Reshaping an antibody against a DUF3717 protein

Our starting design is an antibody Fv that sits, mostly through its heavy-chain loops, against the helices of a DUF3717 domain-containing protein from Paraburkholderia phenoliruptrix. All structures and binding effects here are model predictions, and experiments might show otherwise.

Target: MKAFLTVTEIKQAINYWRTREPSSEGCALCPKGRLLADIYGQVIYQRMQVIDISRLAPEQIEAAHIAHNQQKLPL

Starting design: VH: QVQLVQSGAEVKKPGASVKVSCKASGYTFTDYIIHWVRQAPGQGLEWMGWIDLLIALTNYAQKFQGRVTMTRDTSISTAYMELSRLRSDDTAVYYCAREMEFTETNTDGALDYWGQGTLVTVSS VL: DIQMTQSPSSLSASVGDRVTITCRASQSISSYLNWYQQKPGKAPKLLIYAASSLQSGVPSRFSGSGSGTDFTLTISSLQPEDFATYYCQQGYNSPFTFGQGTKVEIK

Here is the predicted structure of the unmutated complex.
Amino acid sequence: MKAFLTVTEIKQAINYWRTREPSSEGCALCPKGRLLADIYGQVIYQRMQVIDISRLAPEQIEAAHIAHNQQKLPL
Amino acid sequence: QVQLVQSGAEVKKPGASVKVSCKASGYTFTDYIIHWVRQAPGQGLEWMGWIDLLIALTNYAQKFQGRVTMTRDTSISTAYMELSRLRSDDTAVYYCAREMEFTETNTDGALDYWGQGTLVTVSS
Amino acid sequence: DIQMTQSPSSLSASVGDRVTITCRASQSISSYLNWYQQKPGKAPKLLIYAASSLQSGVPSRFSGSGSGTDFTLTISSLQPEDFATYYCQQGYNSPFTFGQGTKVEIK
Repeated sequence: MKAFLTVTEIKQAINYWRTREPSSEGCALCPKGRLLADIYGQVIYQRMQVIDISRLAPEQIEAAHIAHNQQKLPL
Repeated sequence: QVQLVQSGAEVKKPGASVKVSCKASGYTFTDYIIHWVRQAPGQGLEWMGWIDLLIALTNYAQKFQGRVTMTRDTSISTAYMELSRLRSDDTAVYYCAREMEFTETNTDGALDYWGQGTLVTVSS
Repeated sequence: DIQMTQSPSSLSASVGDRVTITCRASQSISSYLNWYQQKPGKAPKLLIYAASSLQSGVPSRFSGSGSGTDFTLTISSLQPEDFATYYCQQGYNSPFTFGQGTKVEIK
């Protein structure tokens, strides 16, 4: 995992969880998707280009890791 | 070709609500933020708010807080803006517009593609 | 809220003229300044983003400059299709406010 995540990488990770583990409650994200949505909301509201991994909780890092590994993203 | 196609003109009475749709095509819908901007007859452009289409996060101009609701339906690539408790001074053309993707070039708030506009007329 | 003030409100010019429109922000917005062109009955069209970056498909006679509080849109040689209203807009902080517009008319 890099020292930081870009907005694009965060979006891709959220979309991975949204399509693989859809919530039964309509438009709501699954638990792993919600962990990443908290990061994304901060990033979008503040117009950040990247977020430092050191600012993330372990479960947020894990959710991003799984999404990236399963999508085989070129880095 | 990026396209934003909006719903047709509306005539409403004071106190009613209006919901304008904005259907996107030619790009990945959830990768971008949609802004709503209105223009009263003979007037300039007024920013209303934005919606992030991935998680439906919204940010509204304070003037519209409590009256505006921005939503989307990702299954049909469509964003919506609903304005309630309409007044005669809400008569305007309402635009949806797409914000440029984030880059190092400070592209925040730059609206690269616009819908054709939806005239909403509020009259007694 | 950041107020954006354009000058002039309108101008008359001939084809071939050099046209300059200014936009002043009530506080520094760094380079988060965008320019739009709007023709009657049409949606606005993005011309310039990030103060000086030319949007794809926009003719090179359009240029933008400035940073901080003072910004300029320049049309080096006015063409018949350039008669329109021009708006600046800041992308620094919500709400993302527009200037009041500058109407460029045929002389």

Numbering runs sequentially along each chain. In CDR-H2, heavy-chain W50, L54, I55 and L57 cover the target's I14, Y40, G41 and I44, while heavy-chain D52 hydrogen-bonds to that Y40. In CDR-H3, heavy-chain F102 lies against the target's V7, I44 and R47, and heavy-chain E99 forms a salt bridge with that arginine. Each variant is built on the best design so far, the incumbent, and its mutations carry forward only if it wins.

We begin with heavy-chain I33R and L57I plus light-chain F96Y, and honestly, the prediction looks like a step backward. The variant cannot be placed reliably. Heavy-chain I33 sits near the target's R47, so an arginine there might be repelled, but that is only an inference.

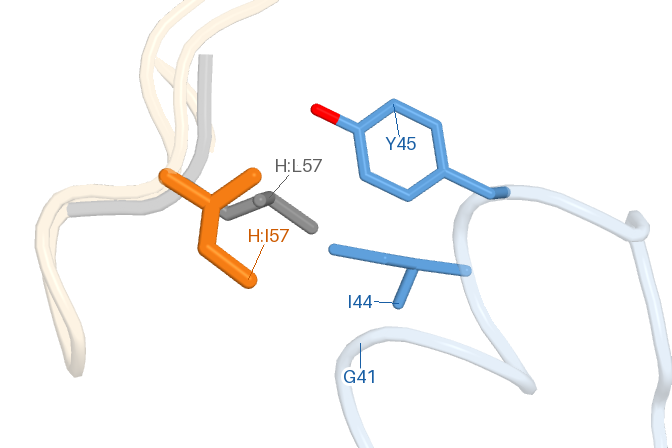
Heavy-chain L57I beside the target's G41, I44 and Y45, with the old side chain gray, the new one orange and target residues blue. Dashes in these pictures mark polar contacts in a single prediction; the text counts only contacts that most of the models share.

When heavy-chain Y32F and D52T enter the incumbent, predicted binding declines. Again the pose is uncertain. Y32 has no lasting contact to lose, so suspicion falls on replacing D52, which touches the target's Y40.

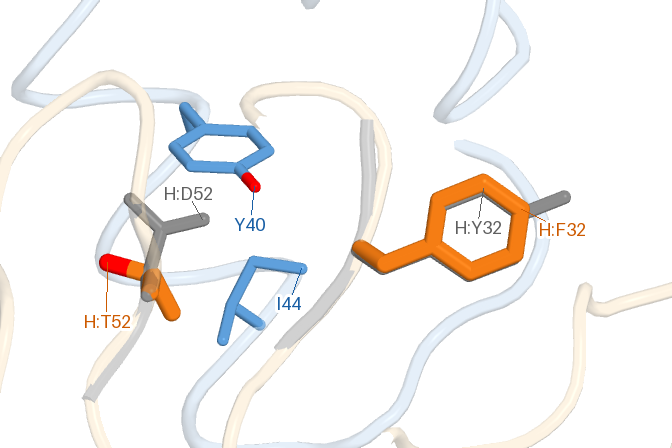
Heavy-chain D52T and Y32F, laid onto the earlier pose, near the target's Y40 and I44.

The predicted effect of heavy-chain I33L and D108N is a large improvement, and both carry forward. Leucine, like isoleucine, only grazes the target's I44 and R47, and N108 gives up aspartate's contact with that arginine. The gains appear elsewhere: heavy-chain E101 forms a salt bridge with the target's K11, the heavy-chain F102 backbone bonds to the same lysine, and heavy-chain E104 meets the target's T6. Perhaps CDR-H3 settles differently.

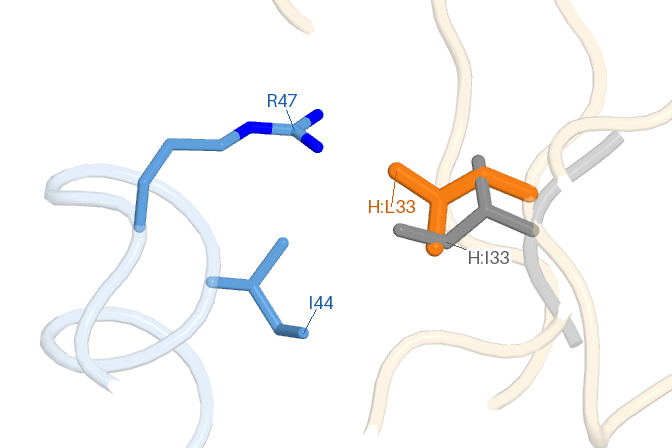
Heavy-chain I33L beside the target's I44 and R47.

Next come heavy-chain L53S and L57Q with light-chain F96L. The modelled hold on the target? Much looser. Position 53 makes no regular contact either way, and Q57 adds a hydrogen bond to the target's G41 backbone. But light-chain L96 no longer reaches the target's R47. An aromatic face suits arginine's flat, charged group, so losing it may be costly.

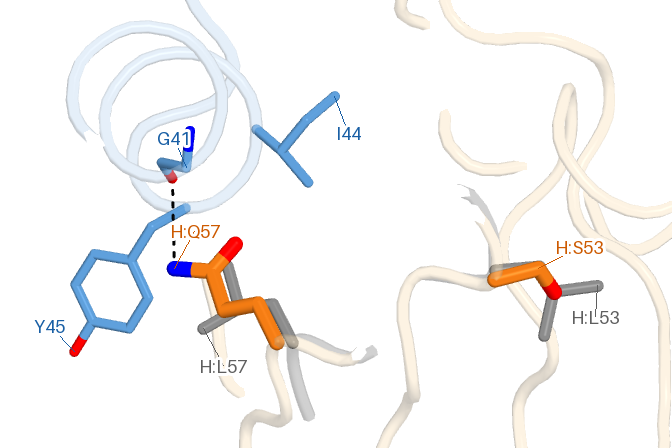
Heavy-chain L57Q and L53S, with the target's G41, I44 and Y45.

If we make heavy-chain L57F and F102Y with light-chain F96L, binding is predicted to be poorer. F57 still covers the target's G41, and Y102 adds hydrogen bonds to the backbone of the target's V43, R47 and M48. The light-chain contact with R47 vanishes again, possibly outweighing them.

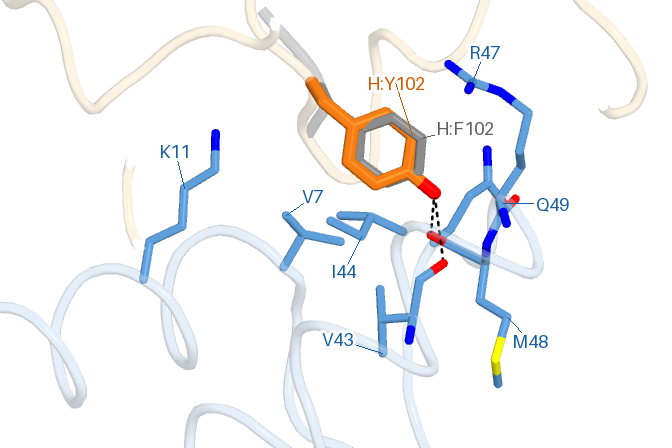
Heavy-chain F102Y among the target's V7, K11, V43, I44, R47 and M48.

Consider heavy-chain D52N, F102Y and T105E: probably far looser than the incumbent, says the prediction. D52 and F102 are both interface residues, unlike T105, but without a trustworthy pose we cannot tell which replacement matters.

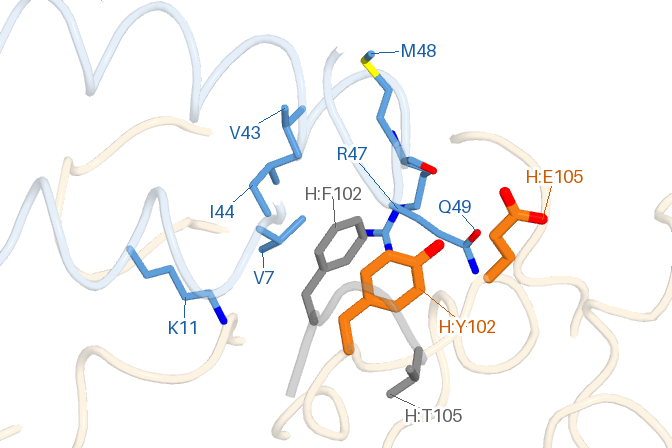
Heavy-chain F102Y and T105E, laid onto the earlier pose, with the target's V7, I44, R47 and M48.

Frankly, the heavy-chain L33P and E104L variant looks like a setback in the prediction. Proline only brushes the target's I44. E104 hydrogen-bonds to the target's T8 and Q49, whereas leucine merely rests against Q49, and the CDR-H3 bonds to the target's K11 disappear too. The glutamate may be anchoring the loop.

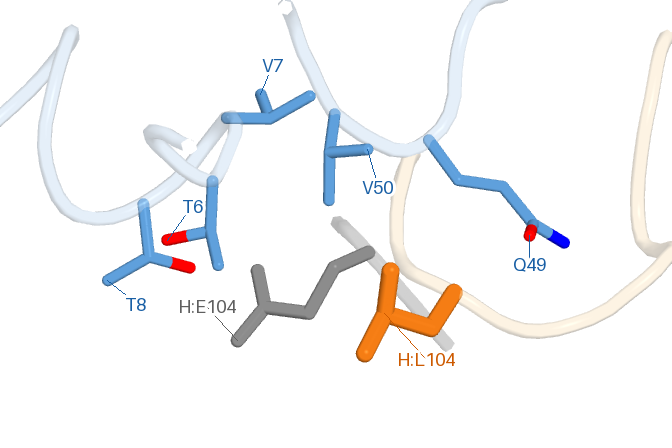
Heavy-chain E104L near the target's T6, T8 and Q49.

When heavy-chain L33I, A56G and F102R are introduced, modelled binding falls. I33 meets the target's I44, and position 56 stays out of contact. R102 bonds to the I44 backbone but abandons the ring's contacts with the target's V7, R47 and M48. A positive charge seems ill suited to a greasy site flanked by lysine and arginine.

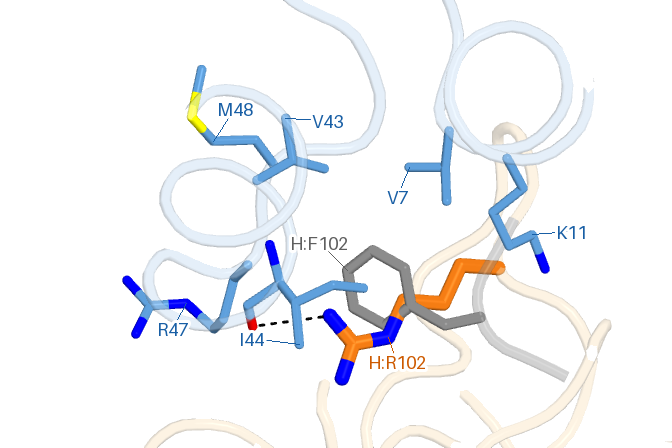
Heavy-chain F102R among the target's V7, K11, I44, R47 and M48.

The computed effect of heavy-chain D52N and E104H is a large reduction in binding. The antibody adopts a different pose: N52 leaves the target's Y40 for its N15 and T19, and H104 finds no stable partner. Altering both anchors together may undo the original fit.

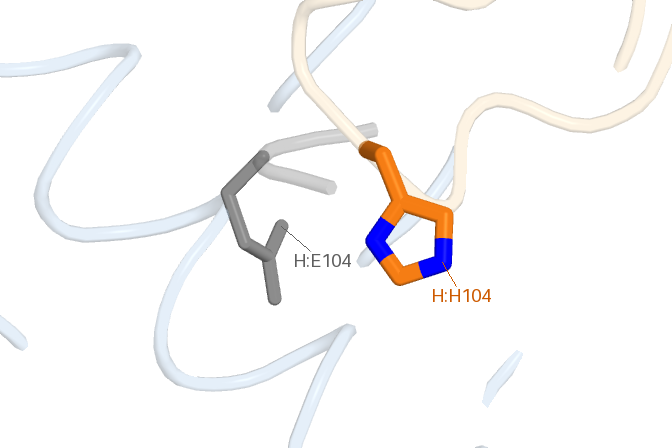
Heavy-chain E104H, with the old binder laid onto the new pose and no target residue close enough to draw.

Now heavy-chain T105N with light-chain Y32K and N93S. The predicted hold? Tighter, so this becomes the incumbent. None of the old residues engages the target consistently, and of the new ones only light-chain K32 even skims it, at R47. Heavy-chain L33 and D52 now meet the target's I44, and heavy-chain F102 its Y40, suggesting an indirect benefit.

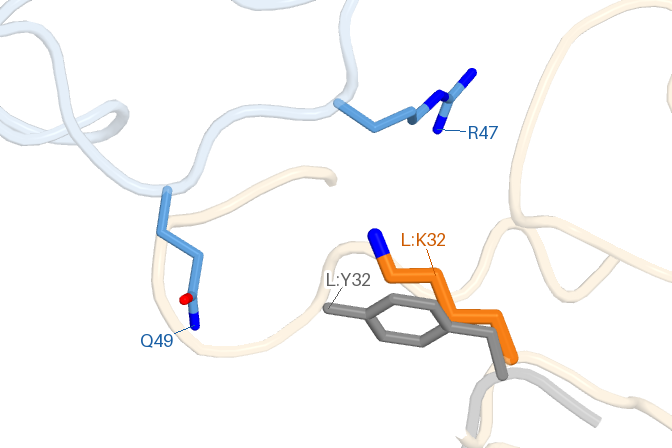
Light-chain Y32K near the target's R47 and Q49.

If heavy-chain I55W and T58F are made, expected binding is much poorer. Tryptophan keeps isoleucine's contacts and reaches the target's L29, but position 58 loses its backbone bond to the target's Y45. Heavy-chain D31, W50 and D52 also lose contacts, as though the added bulk displaces their loops.

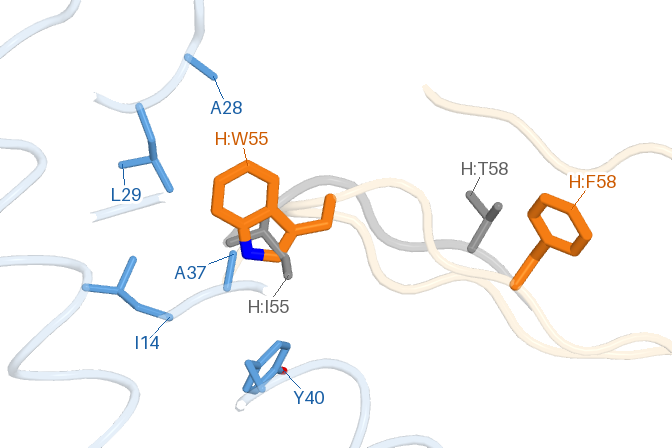
Heavy-chain I55W and T58F, with the target's I14, L29, A37 and Y40.

Take heavy-chain L54Y and I55V: by prediction, probably looser than the incumbent. Y54 keeps leucine's contacts and adds hydrogen bonds to the target's K11, N15 and R18, while V55 adds the target's L29. Yet heavy-chain D52 slips off the target's I44, and heavy-chain F102 off its Y40. Gains at the edge may come at the center's expense.

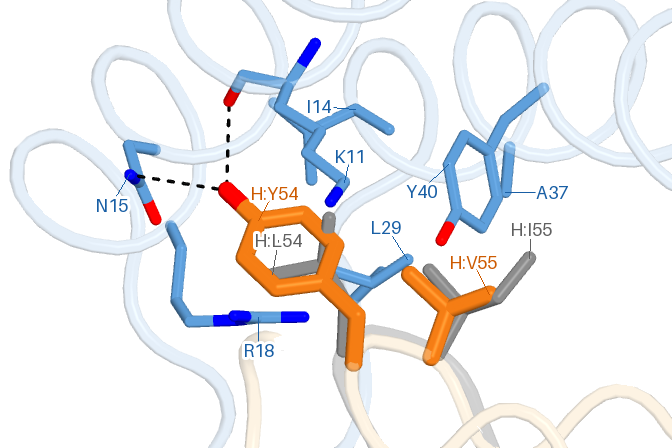
Heavy-chain L54Y and I55V beside the target's K11, I14, N15, R18 and Y40.

Honestly, the heavy-chain D52I and F102Y variant looks like an improvement in the prediction, and it takes over. I52 forgoes the hydrogen bond to the target's Y40 but offers a nonpolar surface to that ring and I44. Y102 again bonds to the backbone of the target's V43, R47 and M48, and heavy-chain D31 gains a salt bridge with the target's K11. F102Y has also appeared in losing variants, so its value may depend on its company.

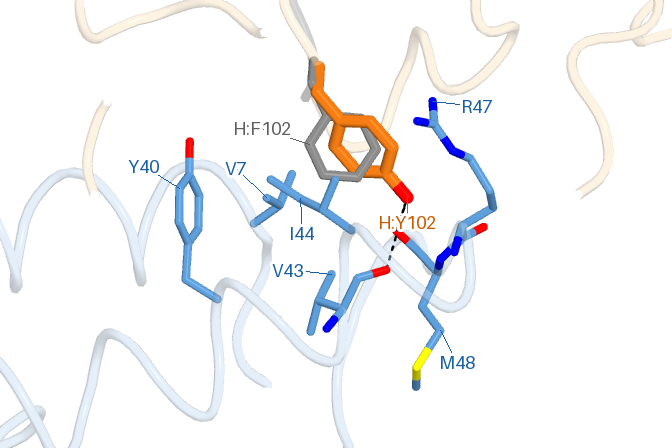
Heavy-chain F102Y among the target's V7, Y40, V43, I44, R47 and M48.

When heavy-chain L33N and light-chain F96L go in, predicted binding weakens. Their contacts with the target's I44 and R47, respectively, become marginal, and the heavy-chain D31 salt bridge goes. Both replacements offer less nonpolar surface, a plausible cause.

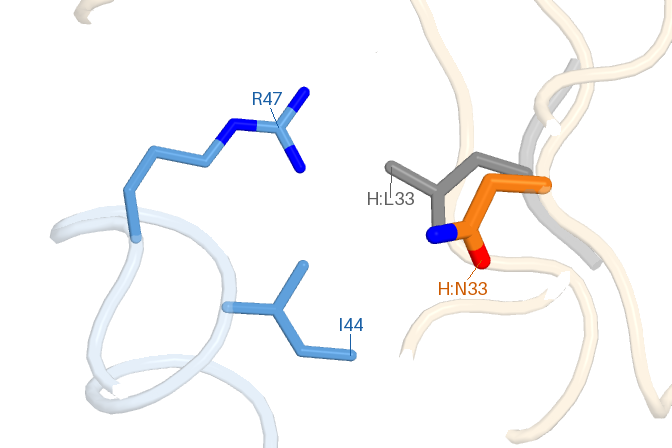
Heavy-chain L33N beside the target's I44 and R47.

The modelled effect of heavy-chain I55L and G109N is a steep drop, with no dependable pose. I55 rests against the target's A37 and Y40, and G109 lies close to its R47. Either different branching or a side chain replacing glycine could disturb the fit.

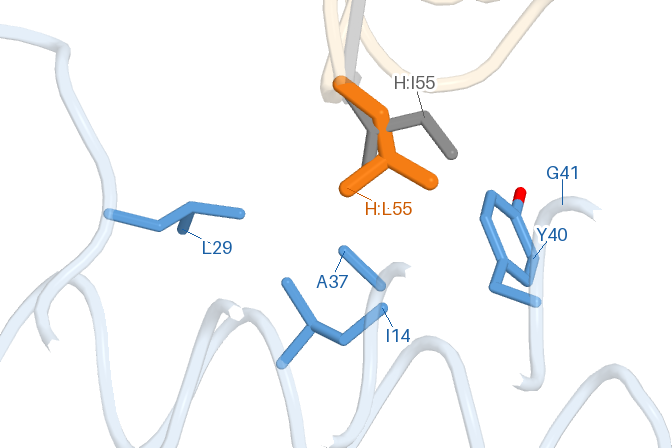
Heavy-chain I55L, laid onto the earlier pose, near the target's I14, A37 and Y40.

Then heavy-chain I52V and E104D. The computed hold? Looser. Valine still meets the target's Y40 and I44. Aspartate retains the backbone bond to the target's Q49 but loses T6 and T8, and the heavy-chain D31 salt bridge breaks. Keeping the charge apparently cannot replace the reach.

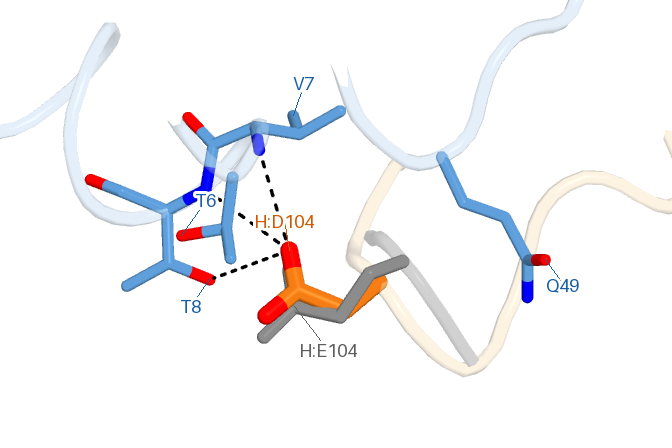
Heavy-chain E104D near the target's T6, T8 and Q49.

The best design overall carries heavy-chain I33L, D52I, F102Y, T105N and D108N with light-chain Y32K and N93S. It is predicted to bind far better than the start, with a confidently modelled interface.

Final design: VH: QVQLVQSGAEVKKPGASVKVSCKASGYTFTDYLIHWVRQAPGQGLEWMGWIILLIALTNYAQKFQGRVTMTRDTSISTAYMELSRLRSDDTAVYYCAREMEYTENNTNGALDYWGQGTLVTVSS VL: DIQMTQSPSSLSASVGDRVTITCRASQSISSKLNWYQQKPGKAPKLLIYAASSLQSGVPSRFSGSGSGTDFTLTISSLQPEDFATYYCQQGYSSPFTFGQGTKVEIK

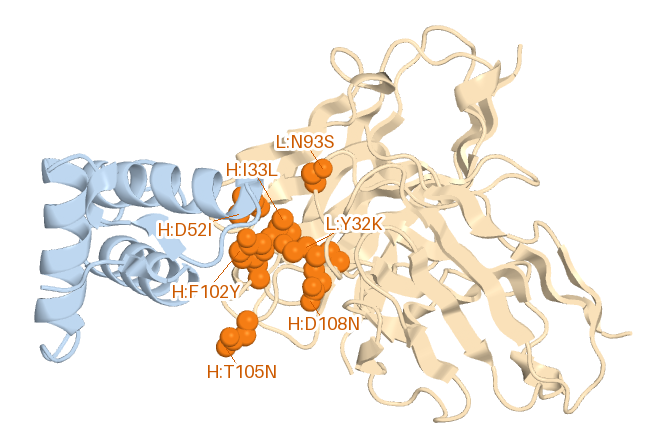
The final complex, with the target pale blue, the binder pale orange and side chains that differ from the start as orange spheres.

So what does this target want? No mutation is tested alone, so these are inferences. The predictions favor aliphatic side chains over the target's patch around Y40 and I44: heavy-chain L33, I52, L54, I55 and L57. They favor aromatic rings beside the target's R47, namely light-chain F96 and heavy-chain Y102, whose hydroxyl can reach the target backbone. Around these they favor acids: heavy-chain D31 and E101 for the target's K11, heavy-chain E99 for its R47, and a full-length heavy-chain E104 for its T8.

They lean against extra bulk in CDR-H2, arginine at heavy-chain 33 or 102, replacing heavy-chain E104, and leucine at light-chain 96. And an added hydrogen bond offers little promise when the central contacts loosen around it.